The target was a putative glutamine amidotransferase from Thermoanaerobacterales.

Target sequence: MKPVIGLTSSYDYNKGYSYLKSGYYSAISNAGGVPVILPVTDDAEYPEDIVENIHGLLLTGGCDVDPALYGELPCRHLGMVSPERDRMEIRLVKLCIEKDIPILAICRGIQVLNVALGGTLYQDIPSQIDGAIMHEQGEIPTYYGIHSVRIDENSLLYKVIGNKNLIVNSFHHQSVKLVAPCLKAVAWSEDGVIEAVEGIGFKFVLGVQWHPERMWSKSPENFKIFKDFVGHI

Starting binder sequence: MMILKNYLIDEEGNVQFPELKIDEKRVKKLAKRVAEEYAKEGKPFVVKEVKTLEEAEEVLEKIKEEYKGKEVAVLIVLREE

All structures and binding outcomes described here were computed, and none was measured.

The starting design served as the first template, the best design so far against which a variant was compared. The first replacement, V34A, shortened a valine in the binder's first helix that lay against target C182 and I200. The predicted outcome for engagement of the target was a large loss. The variant could not be placed on the target with confidence. Alanine lacks valine's two methyl branches, which probably supplied important nonpolar contact.

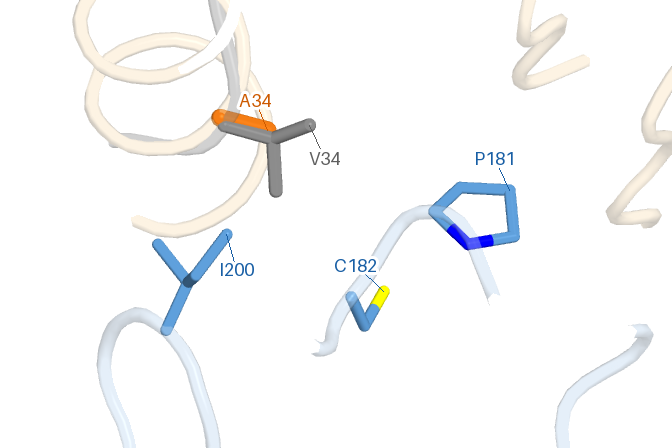
V34A, laid onto the earlier design's pose near target P181, C182 and I200, with the old side chain gray, the new one orange and target residues blue. Only one of the repeated predictions is pictured each time, with dashes for its possible hydrogen bonds; some don't hold up in repeat predictions, and the text doesn't count them.

R26I replaced an arginine in the same helix that hydrogen-bonded to the backbone of target I97 and E98 and rested against D100. Under R26I, the predicted affinity fell steeply, and no reliable binding arrangement emerged. The end of a target helix typically exposes backbone carbonyls, and an isoleucine side chain has no hydrogen bond to offer them.

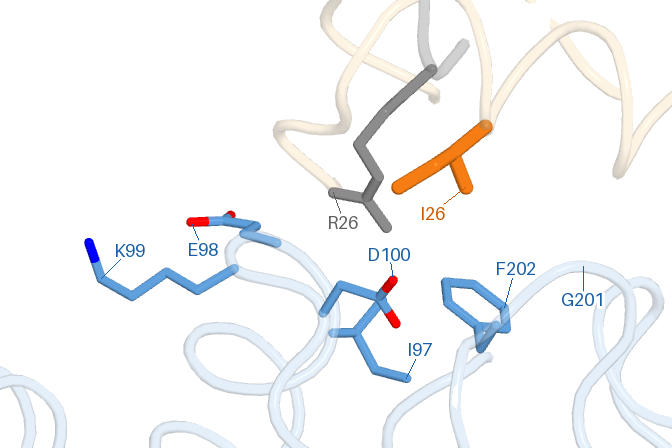
R26I, shown with target I97, E98, K99, D100, G201 and F202.

E41Q removed the charge from a binder glutamate that had no consistent contact with the target. The variant looked like neither a better nor a worse binder than the template in the predictions. Glutamine also stayed clear of the target, which probably explained the indifference.

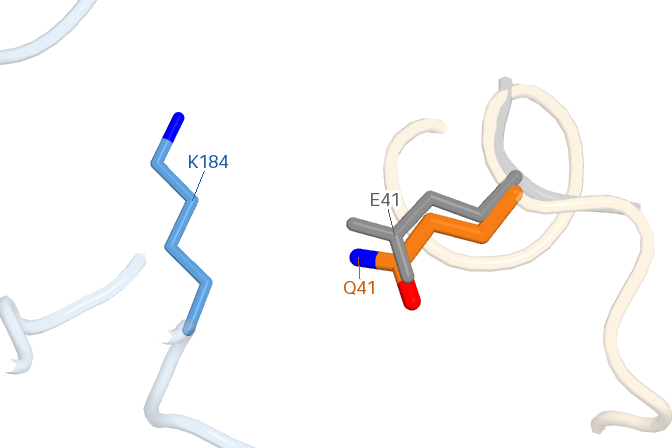
E41Q, shown with target K184.

R26E reversed the charge of the binder arginine that met target I97, E98 and D100. This was predicted to be a major setback, and the binder's position became uncertain. Glutamate cannot donate hydrogen bonds to carbonyls, and acidic D100 may have repelled it. Since both a nonpolar and an acidic replacement fared badly, the site appeared to need arginine's long, positively charged donor.

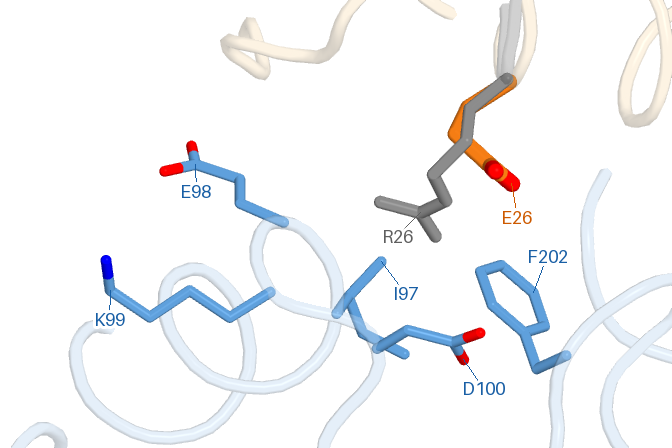
R26E, laid onto the earlier design's pose beside target I97, E98, K99, D100 and F202.

L75F enlarged a leucine in the binder's fourth strand that made no lasting target contact. With L75F adopted, the target was expected to be held more tightly. The phenylalanine just reached target P181. Aromatic rings pair well with proline, though so light a touch may not have explained the whole gain. L75F entered the template.

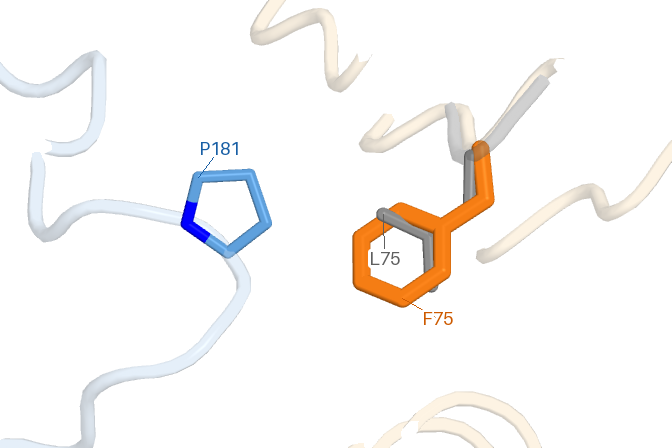
L75F, shown with target P181.

L30I changed the branching of a leucine in the binder's first helix that leaned on target F202. The computed outcome for engagement of the target was an improvement. Isoleucine met both G201 and F202, and binder R26 gained a salt bridge to target D100. The new shape may have seated the helix better against this loop, where glycine permits a close approach. L30I was carried forward alongside L75F.

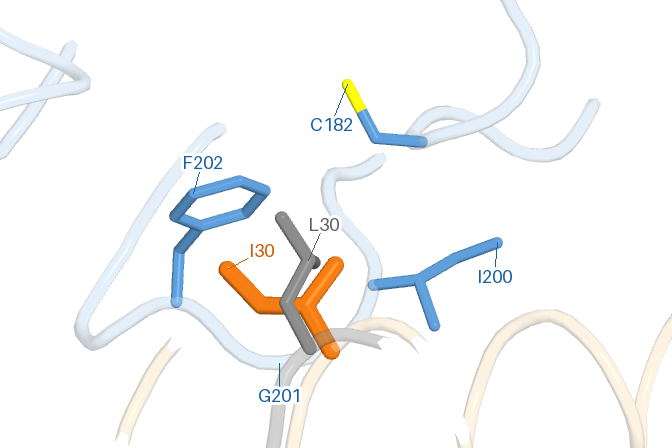
L30I, shown with target C182, I200, G201 and F202.

R79E reversed a charge in the binder's fourth strand, at a position without persistent target contact. Under R79E, the modelled affinity moved downward. The glutamate made no steady contact either, so the contacts did not explain the loss.

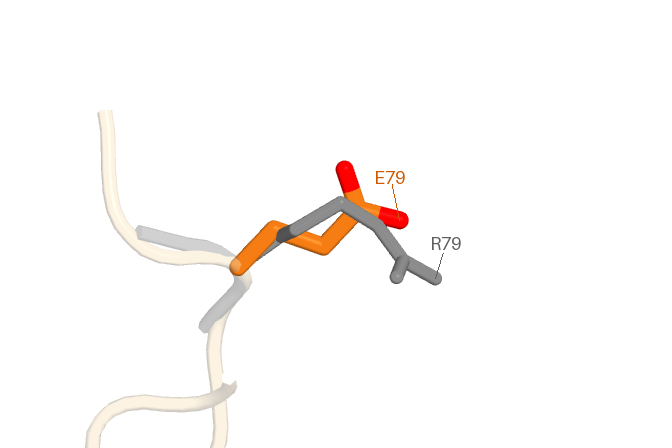
R79E, with no target residue close enough to be drawn.

V34A was next made in the updated template, where the valine sat against target P181 and I200. The variant looked like a far worse binder than the template in the calculations. Alanine only grazed those two residues. Binder N6 and Q16 lost their hydrogen bonds to the backbone of target L117 and Y70, respectively, binder L8 left P181, and binder R33 came near the like charge of target K184. The valine's bulk thus seemed to steady contacts well beyond its own.

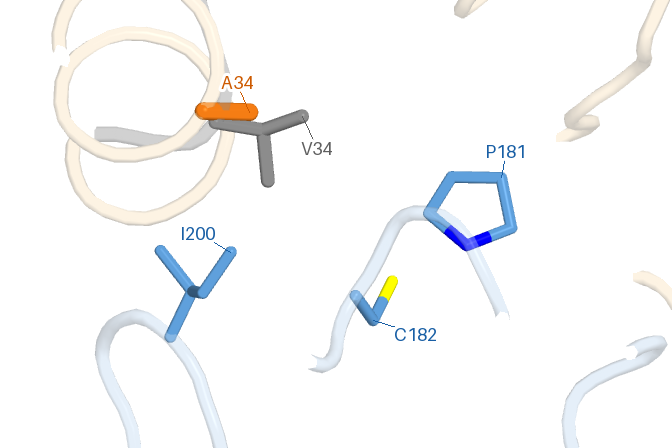
V34A, shown with target P181, C182 and I200.

R33K exchanged one basic residue for another where the binder's helix lay against target I200. The replacement was predicted to be a wash. Lysine brushed I200 and G201, which suggested that arginine's particular contact there contributed little.

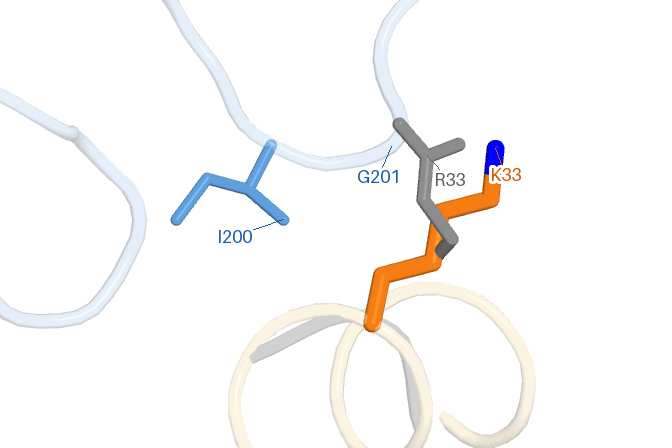
R33K, shown with target I200 and G201.

E71D shortened a binder loop glutamate that lightly touched target L178. Had E71D been adopted, the target would have been held more weakly, according to the prediction. Aspartate kept the charge but made no steady contact. Lost reach was a plausible cause, although the original contact was marginal.

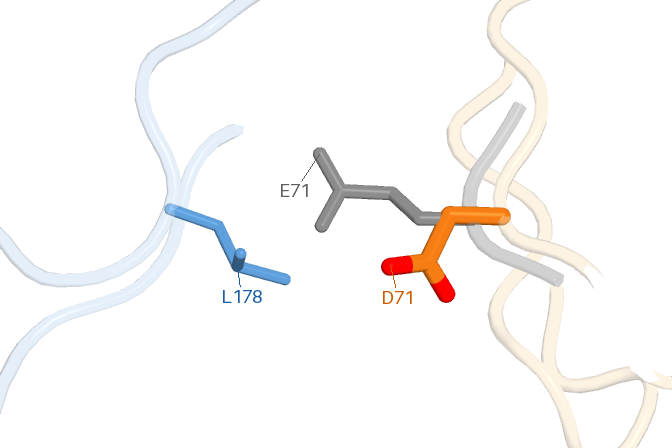
E71D, shown with target L178.

V34N put a polar amide in place of the binder valine that met target P181 and I200. The predicted outcome for engagement of the target was a loss. Asparagine stayed against P181 and hydrogen-bonded to its backbone, but it gave up I200, and the binder shifted. Binder F17 gained contact with target G118 and L178, and binder L20 with C182. Meanwhile binder N6 lost its hydrogen bond to L117, and L8 parted from L178 and P181. Together with the alanine variants, this suggested a need for valine-like nonpolar bulk that a new hydrogen bond could not make up for.

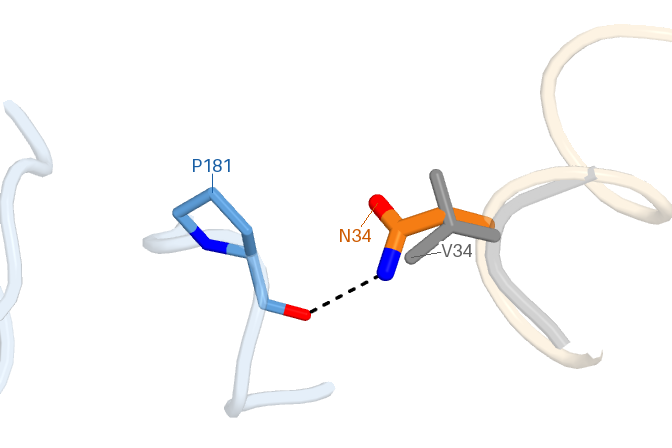
V34N beside target P181, with the old binder laid onto the new pose.

E19M replaced a glutamate in the binder's second strand that skimmed target K94 and E98. Under E19M, the computed affinity declined. Methionine kept only a faint contact with E98. A weak attraction between the glutamate and K94 may have been lost, with little nonpolar contact in return.

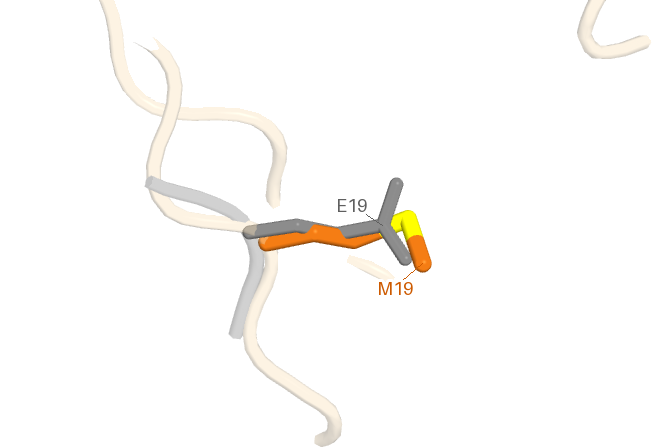
E19M, with no target residue close enough to be drawn.

L20N made polar a binder leucine that nestled among target K94, I97, E98 and L117. The variant looked like a far worse binder than the template, and the prediction yielded no dependable placement. I97, L117 and the aliphatic stems of the charged residues offered a largely nonpolar surface, where an amide would probably shed water without finding partners.

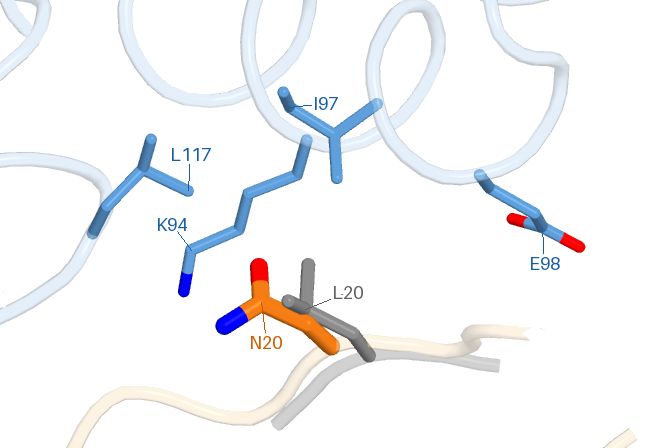
L20N, shown with target K94, I97, E98 and L117.

P18V replaced a proline in the binder's second strand that rested on target L117 and G118. This was predicted to be a large improvement. Valine kept only the L117 contact, so the contacts did not account for the gain. Valine favors strand geometry and restores the backbone NH that proline lacks, so it may have steadied the strand carrying binder Q16, L20 and K21. P18V joined the template.

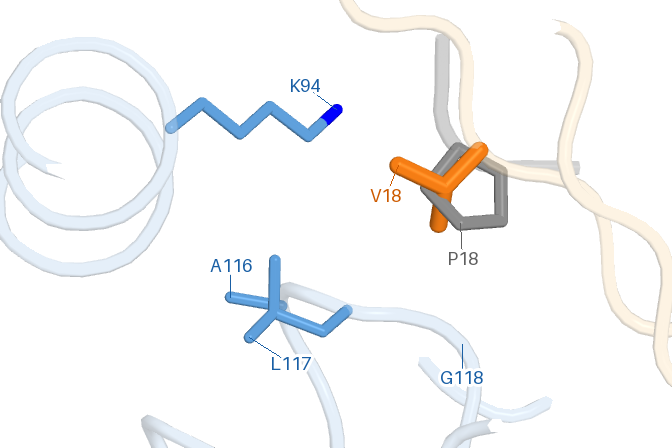
P18V, shown with target K94, A116, L117 and G118.

L20M put a longer, more flexible side chain in place of the binder leucine, which now contacted target K94, I97 and E98. With L20M, the target was expected to be held about equally tightly. Methionine lay against I97 and L117, while binder V18 picked up K94. Set beside L20N, this implied that nonpolar character mattered more here than exact shape. The template kept its leucine.

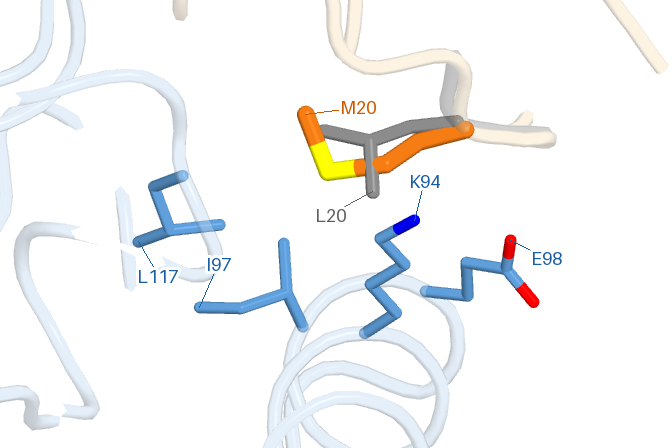
L20M, shown with target K94, I97, E98 and L117.

The best design overall combined L75F, L30I and P18V. Its interface was modelled with confidence, and it was predicted to bind far better than the starting design.

Final binder sequence: MMILKNYLIDEEGNVQFVELKIDEKRVKKIAKRVAEEYAKEGKPFVVKEVKTLEEAEEVLEKIKEEYKGKEVAVFIVLREE

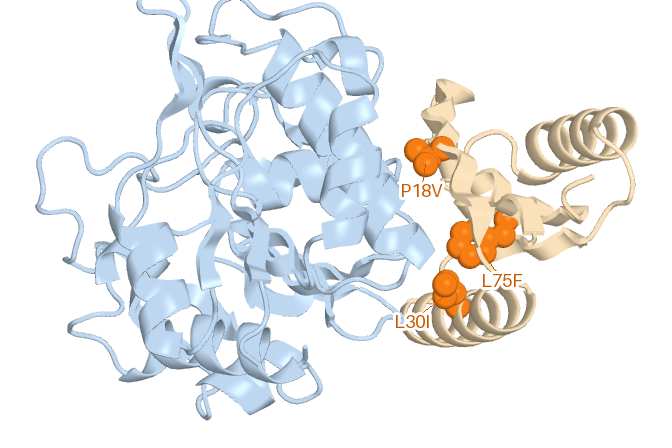
The final complex, with the target pale blue, the binder pale orange and side chains that differ from the start shown as orange spheres.

The predictions favored a binder anchored by valine at position 34 against target P181 and I200, leucine or methionine at 20 against target I97, and arginine at 26 to engage the backbone of target I97 and E98 and the charge of D100. They also preferred valine at 18 beside target L117, isoleucine at 30 against G201 and F202, and phenylalanine at 75 near P181.

Other contacts in the final model were never tested by replacement. Binder N6 and Q16 hydrogen-bonded to the target backbone, the backbone of binder K21 bonded to target E98, and binder E37 formed a salt bridge with target K184. Binder L8, Y38 and A73 gathered around target P181.

The predictions argued against a smaller or polar side chain at binder position 34, a polar one at 20, and a nonpolar or acidic one at 26. Conservative changes at 33 and 41 were tolerated, but the computed losses from E19M, E71D and R79E showed that a residue with little or no target contact was not necessarily free to change.